The target was adenine phosphoribosyltransferase from Lactobacillus gasseri.

Target sequence: MAIDFKEHIASVKDFPNKGIIFRDITPILQDGKLYRAATHELAEYAKSRGAEVIVGPEARGFIVGCPVATELGIGFVPARKPHKLPREVESASYDLEYGSNVLEMHKDAIKPGQKVVICDDLMATAGTLHATKELIENLGGEVVGAAFYIELTDLKGREQFPDLDIYSLVKYHGA

Starting minibinder sequence: PTPDEEAPEKQQVIYDEFKARVEAVAGDKAAIDRIYRDAKRRAARLLREAEGVSDDFKDFLFEGFVINAALFAVRNQ

Predicted starting complex, target first:
């Protein structure tokens, strides 16, 4: 039976502030059958793209991407906020009005020509995706796809990447 | 209020003013885009200047603000 993952995402009004809607994926994560099924969908997508490594940005990209990498039997590489990784790092940023889109990866994390799928929980304004993609490409990797649990289609983040295949498990339009 | 309480309260003021300004010019995409960019700059300045608030909590507050302000702006264009 097909799972309707959207039914299992909690939309929390007025969190953290009045007028904000937070899309909470923890009901999926807390249920091992749902988490396994969601992981499988993203793993099949990444496999179809020829992924050789999964990259996930801090912190929810770890929660999404690590299980995908494990199912496929390939490596996982974290992209982290500044000053959290030891050893030499490559840095990238996008939309630096506040610097919240600055990410780092180990300089030796990606091999030249390696095929990467990026995993994260939410596709919204796409700042994290821009920074993560730039990091991978600066290290010589090839970003062959990106996969998300949630996409907010009104923000048209997908349209910023016309040459990138993007998969979303659940889409919100109008809300 | 503690710094962790003060920062969200100040952000709420910025967000409420942003919504009112957008509503006043609903349908005017260029005006709404300017109002959104201004609101982002104000929120960023607030958080850069917030003392006693962790960088992780600042990032959380800003991400939420940006996403929801962008949605509100798009839906009123």
């Amino acid at each position: 039976m097909a799972i309707d993952f959207k039914e299992h995402i909690a939309s929390v009004k007025d969190f953290p502030n009045k007028g904000i809607i937070f899309r909470d994926i923890t009901p999926i994560l807390q249920d091992g059958k749902l988490y396994r099924a969601a992981t499988h969908e993203l793993a099949e997508y990444a496999k179809s793209r020829g992924a050789e490594v999964i990259v996930g940005p801090e912190a929810r990209g770890f929660i999404v991407g690590c299980p995908v990498a494990t199912e496929l039997g390939i490596g996982f590489v974290p992209a982290r906020k500044p000053h959290k990784l030891p050893r030499e790092v490559e840095s990238a940023s996008y939309d630096l009005e506040y610097g919240s889109n600055v990410l780092e990866m180990h300089k030796d994390a990606i091999k030249p020509g390696q095929k990467v799928v990026i995993c994260d929980d939410l596709m919204a304004t796409a700042g994290t995706l821009h920074a993560t993609k730039e990091l991978i490409e600066n290290l010589g990797g090839e970003v062959v796809g990106a996969a998300f649990y949630i996409e907010l289609t009104d923000l048209k983040g997908r349209e910023q990447f016309p040459d990138l295949d993007i998969y979303s498990l659940v889409k919100y339009h109008g809300a | 209020p503690t710094p962790d309480e003060e920062a969200p309260e100040k952000q709420q003021v910025i967000y409420d003013e942003f919504k009112a300004r957008v509503e006043a010019v609903a349908g005017d995409k260029a005006a709404i885009d300017r109002i959104y960019r201004d609101a982002k700059r104000r929120a960023a300045r607030l958080l850069r200047e917030a003392e006693g608030v962790s960088d992780d909590f600042k990032d959380f507050l800003f991400e939420g603000f940006v996403i929801n302000a962008a949605l509100f702006a798009v839906r009123n264009q």

All structures and all gains or losses in binding were computed predictions, unconfirmed by experiment.

The first trial put tryptophan in place of the binder's Tyr15, arginine in place of Lys40 and glutamate in place of Ala70, and was predicted to weaken binding. Trp15 still lay against the target's Gly19 and Ile20, Arg40 kept the salt bridges to its Asp95 and Glu97, and Glu70 still met its Leu155. However, the binder's Pro8 and Ala44 lost their contacts. Larger side chains may have shifted the fit, and a charge beside leucine may have cost something. The starting sequence remained the working design.

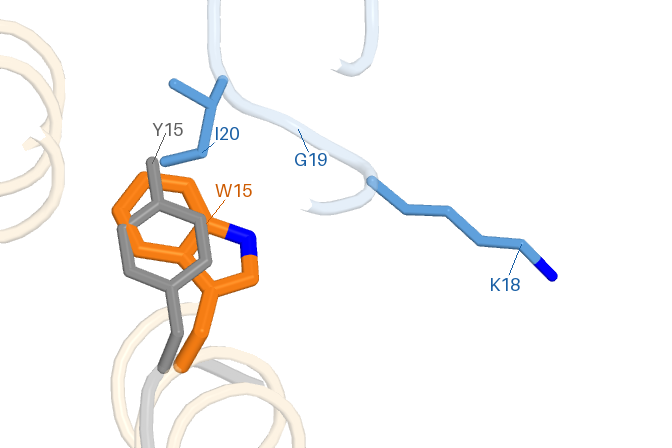
Tryptophan in place of Tyr15 near the target's Lys18, Gly19 and Ile20, with the old side chain gray, the new one orange and target residues blue. Throughout, dashed lines are the polar contacts of just the one model drawn; the text goes by what most predictions agree on, which may be fewer bonds.

Threonine in place of Ile67, in the binder's third helix, left predicted binding about the same. Either side chain rested on the target's Ala124, suggesting that a smaller branched residue could serve here. The mutation was not kept.

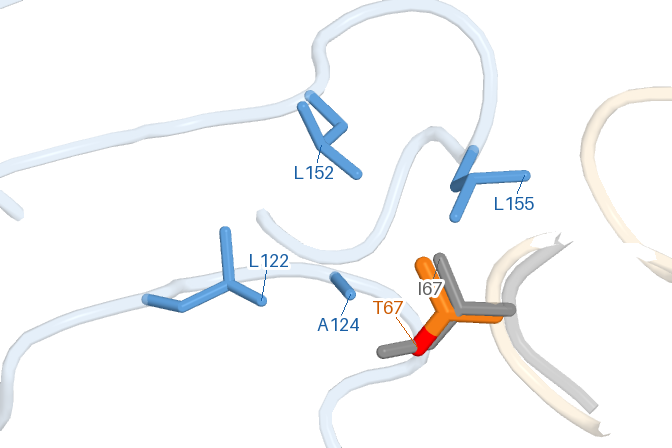
Threonine in place of Ile67, with the target's Leu122, Ala124, Leu152 and Leu155.

Isoleucine in place of Pro8 and arginine in place of Lys19, both in the first helix, were predicted to strengthen binding. Position 8 kept its backbone hydrogen bond to the target's Asn17, and Arg19 grazed the target's Gly19, where lysine had made no lasting contact. Such small differences did not clearly explain the gain. Both mutations entered the working design.

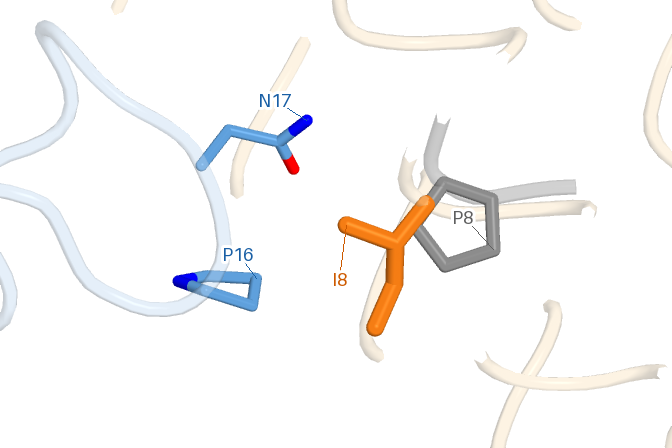
Isoleucine in place of Pro8, beside the target's Pro16 and Asn17.

With methionine in place of Glu63 and leucine in place of Arg75, the prediction was for weaker binding. Glu63 had formed a salt bridge with the target's Arg60, whereas methionine found no stable partner. Leu75 lay against the target's Gly174 and Ala175 but gave up arginine's salt bridge to Asp154 and hydrogen bond to the Gly174 backbone. Either loss of polar pairing could have been responsible, and the pair was dropped.

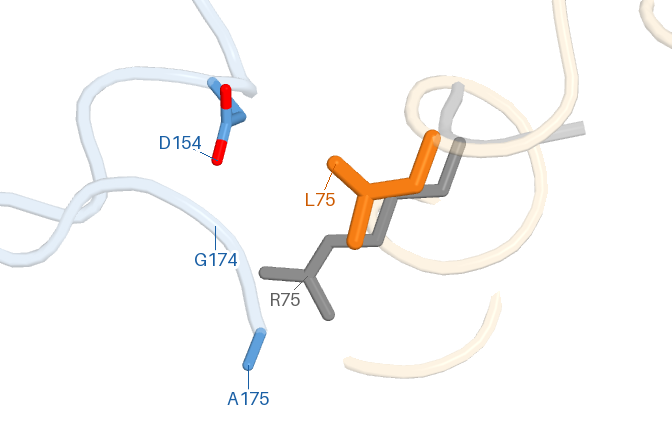
Leucine in place of Arg75, with the target's Asp154, Gly174 and Ala175.

Phenylalanine in place of Tyr15, tried alone, made no appreciable difference to predicted binding. The ring covered the target's Gly19 and Ile20 as before, so the tyrosine hydroxyl appeared dispensable. The working design retained tyrosine.

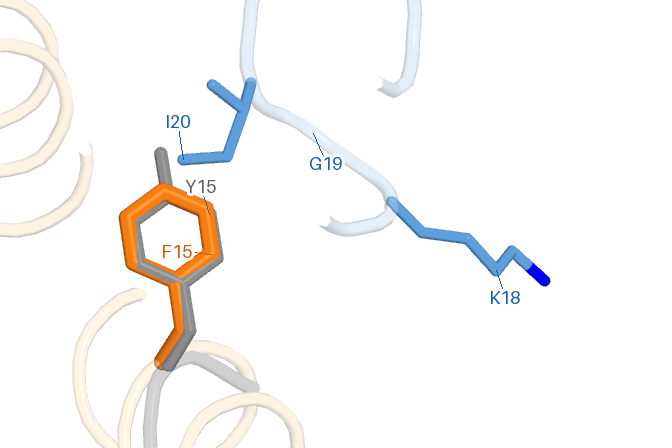
Phenylalanine in place of Tyr15, with the target's Lys18, Gly19 and Ile20.

The next trial combined phenylalanine in place of Tyr15 with arginine in place of Lys58 and serine in place of Gly64, and was predicted to strengthen binding. Gly64 had only brushed the target's Ile20, while serine settled against its Pro16. Arg58 just reached the target's Tyr98, which lysine had not steadily contacted. The binder's Gln11 also gained a hydrogen bond to the target's Asn17, although Asn68 lost one to the target's Ile21 backbone. Since Phe15 alone had been neutral, the gain probably involved position 58 or 64. All three mutations were carried forward.

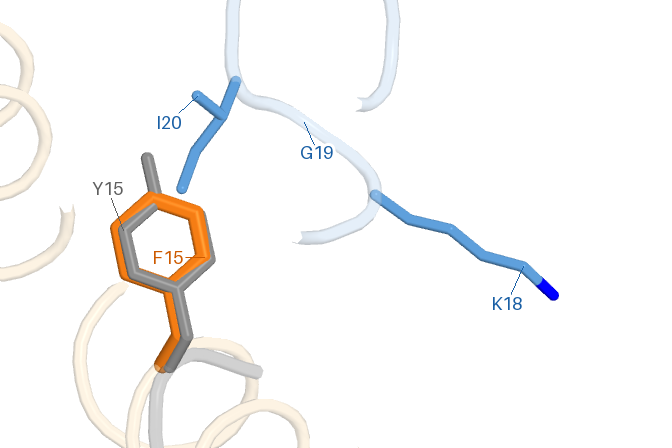
Phenylalanine in place of Tyr15, next to the target's Lys18, Gly19 and Ile20.

Predicted binding held roughly steady with alanine in place of Leu47 and asparagine in place of Asp56. Alanine still reached the target's Tyr98 from the second helix. Asn56 lost the salt bridge to the target's Lys81, but the binder's Asp59 gained a hydrogen bond to Tyr98, perhaps compensating. Neither mutation was adopted.

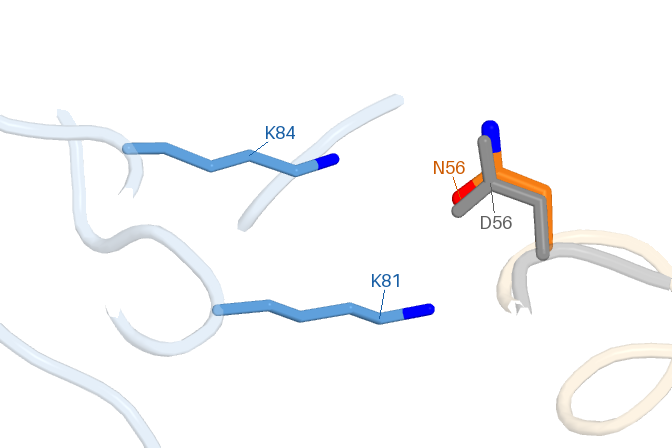
Asparagine in place of Asp56, with the target's Lys81 and Lys84.

Methionine in place of Ala44, together with threonine in place of Val74, was predicted to weaken binding. Ala44 had sat snugly against the target's Tyr98, but methionine only skimmed that ring and Ser100, and the binder's Leu47 came away from the ring too. Thr74 met the target's Asp154 more loosely than valine had. The longer side chain at 44 may have disturbed the fit around Tyr98, though it was not tested alone. The working design stood.

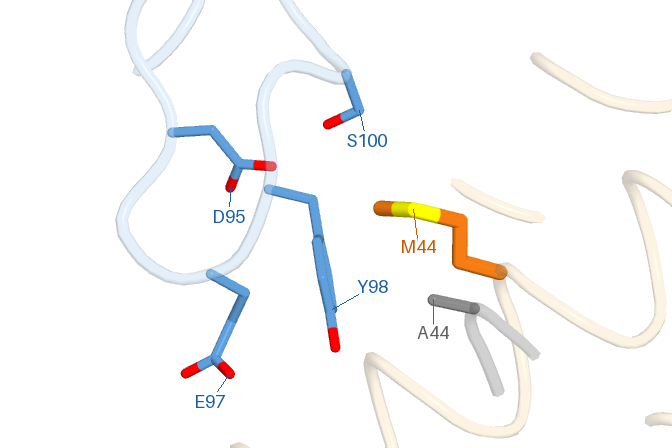
Methionine in place of Ala44, with the target's Asp95, Glu97, Tyr98 and Ser100.

A trial with lysine in place of Arg48, glutamate in place of Arg58 and alanine in place of Glu63 was also expected to weaken binding. Both arginines had touched the target's Tyr98, Arg58 only lightly, and neither replacement held on to the target. Ala63 could not pair with the target's Arg60. This was another setback involving the loss of that salt bridge, though again in company with other changes, and the mutations were discarded.

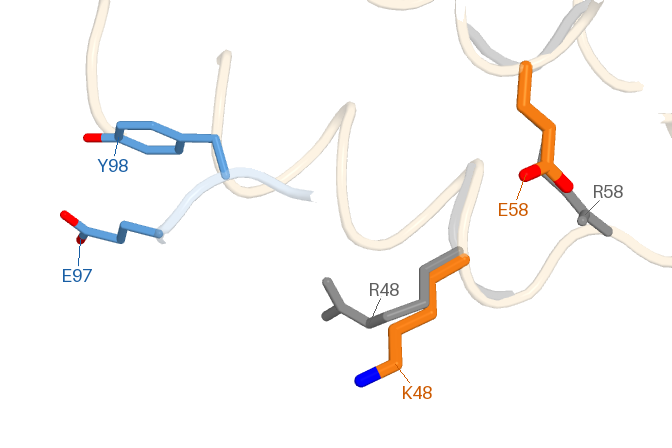
Lysine in place of Arg48 and glutamate in place of Arg58, with the target's Glu97 and Tyr98.

Glycine in place of Asn68, on its own, was predicted to strengthen binding. Asparagine had pressed against the target's Ile20, which glycine hardly reached, and the binder's Arg75 lost its salt bridge to the target's Asp154. The contacts therefore did not account for the gain. Possibly it helped to remove a polar amide, already deprived of its backbone hydrogen bond, from beside a hydrophobic residue. Gly68 joined the working design.

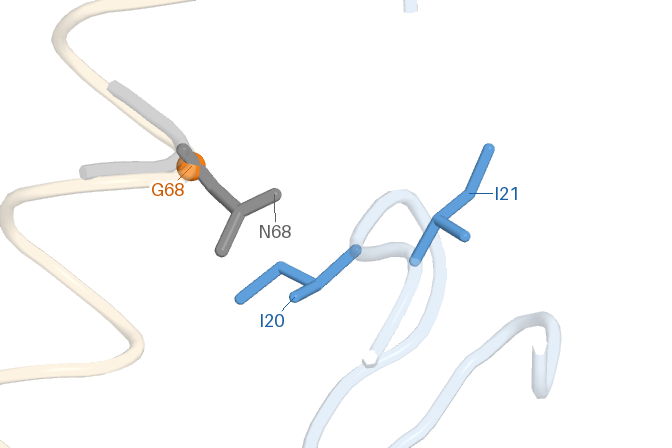
Glycine in place of Asn68, with the target's Ile20 and Ile21.

Arginine in place of Ala26 had little effect on predicted binding. Neither residue made a lasting contact with the target from this binder loop, and alanine stayed.

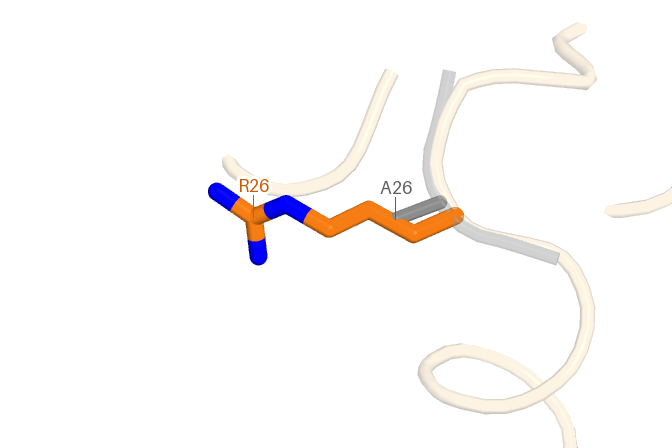
Arginine in place of Ala26, with no target residue near enough to be drawn.

Arginine in place of Ala26, now with lysine in place of Arg58 and asparagine in place of Ser64, likewise left predicted binding much as it was. Arg26 again stayed clear of the target, and Lys58 lost the light touch on its Tyr98. Asn64 kept the contact with the target's Pro16 and extended to its Phe22, without a net benefit. None was kept.

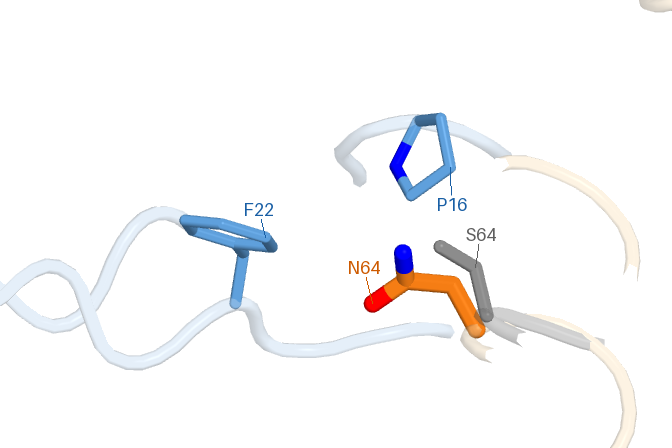
Asparagine in place of Ser64, with the target's Pro16 and Phe22.

Serine in place of Arg48 and asparagine in place of Ser64 produced no clear change in predicted binding. Asn64 again reached the target's Pro16 and Phe22, while Ser48 fell short of its Tyr98 and the binder's Gln11 lost its hydrogen bond. Arg48 thus seemed replaceable, unless Asn64 offset its loss. The working design was unchanged.

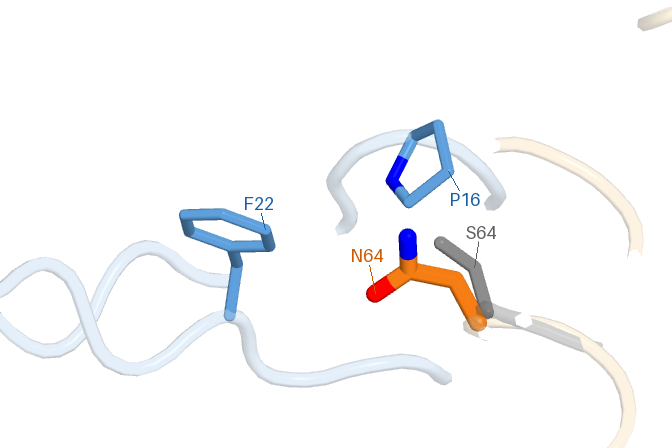
Asparagine in place of Ser64, beside the target's Pro16 and Phe22.

Glutamate in place of Phe60, isoleucine in place of Phe62 and threonine in place of Leu71 were together predicted to weaken binding. The binder's Phe60 had nestled among the target's Phe15, Pro16 and Phe22, and glutamate traded that for a salt bridge to the target's Arg60. Ile62 met the target's Tyr98 more loosely than phenylalanine had, and Thr71 left its Leu155 for Ala175. The new charge pair apparently could not repay the lost hydrophobic contacts, and the set was rejected.

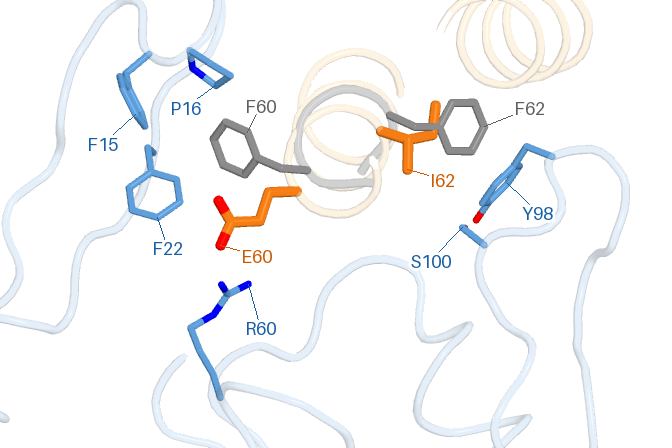
Glutamate in place of Phe60 and isoleucine in place of Phe62, with the target's Phe15, Pro16, Phe22, Arg60, Tyr98 and Ser100.

Threonine in place of Arg19, valine in place of Ile67 and tryptophan in place of Arg75 came out about even in predicted binding. Thr19 gave up only marginal contacts, and Val67 still rested on the target's Ala124. Trp75 covered the target's Gly174 and Ala175 and formed a hydrogen bond to Asp154, where arginine had by now been only loosely engaged. These positions appeared tolerant, and the mutations were not carried forward.

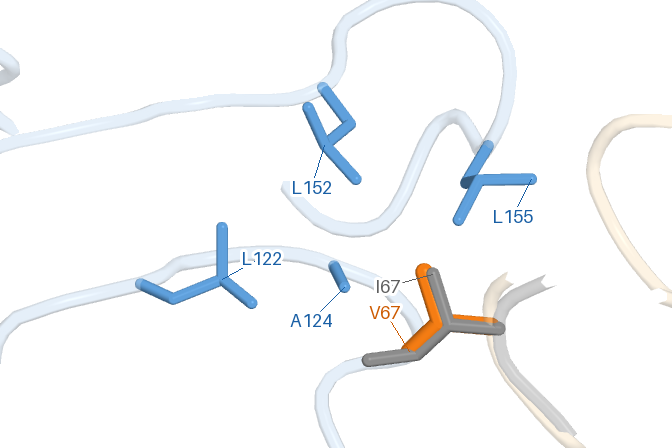
Valine in place of Ile67, with the target's Leu122, Ala124, Leu152 and Leu155.

Methionine in place of Gln12 and asparagine in place of Leu71 were predicted to weaken binding greatly. Gln12 had lain along the target's Asn17 and Lys18, with hydrogen bonds to Asn17 and the Lys18 backbone that methionine could not reproduce. The binder's Ile8 and Phe15 also lost contacts with that loop. Polar Asn71 kept only a faint touch on the target's Leu155, against which leucine had fitted closely. Either mutation, or both, could have driven the drop, and neither was kept.

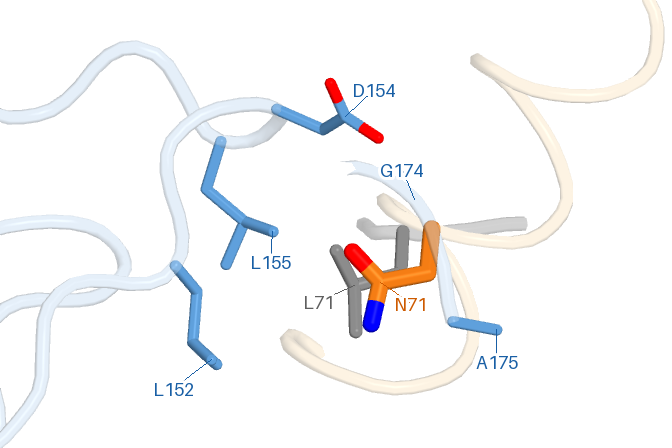
Asparagine in place of Leu71, with the target's Leu152, Asp154, Leu155, Gly174 and Ala175.

The best design overall was the working design carrying Ile8, Phe15, Arg19, Arg58, Ser64 and Gly68. It was predicted to bind far more strongly than the starting sequence, with a confidently modelled interface.

Final sequence: PTPDEEAIEKQQVIFDEFRARVEAVAGDKAAIDRIYRDAKRRAARLLREAEGVSDDFRDFLFESFVIGAALFAVRNQ

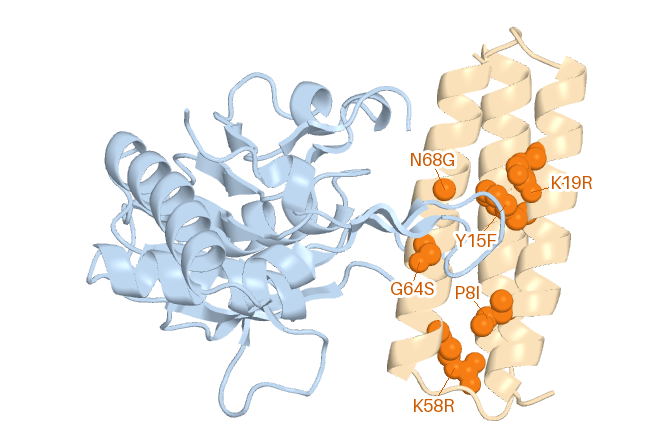
The whole final complex, with the target pale blue, the binder pale orange and side chains that differ from the start as orange spheres.

The predictions favored a binder that met the target's loop from Phe15 to Phe22 with hydrogen-bonding glutamine at 12, aromatic rings at 15 and 60, serine or asparagine at 64 and glycine at 68. Around the target's Tyr98, they favored a small residue at binder position 44 and an aromatic one at 62. The target's Arg60 appeared to want an acidic partner at 63, and its Leu155 a hydrophobic one at 71. Binder positions 19, 26, 47, 48, 56, 67 and 75 tolerated at least some substitution. The changes to avoid, all inferred from combined mutations, were bulk at 44, loss of the acid at 63, loss of hydrogen bonding at 12, and polar or charged residues at 60, 70 and 71.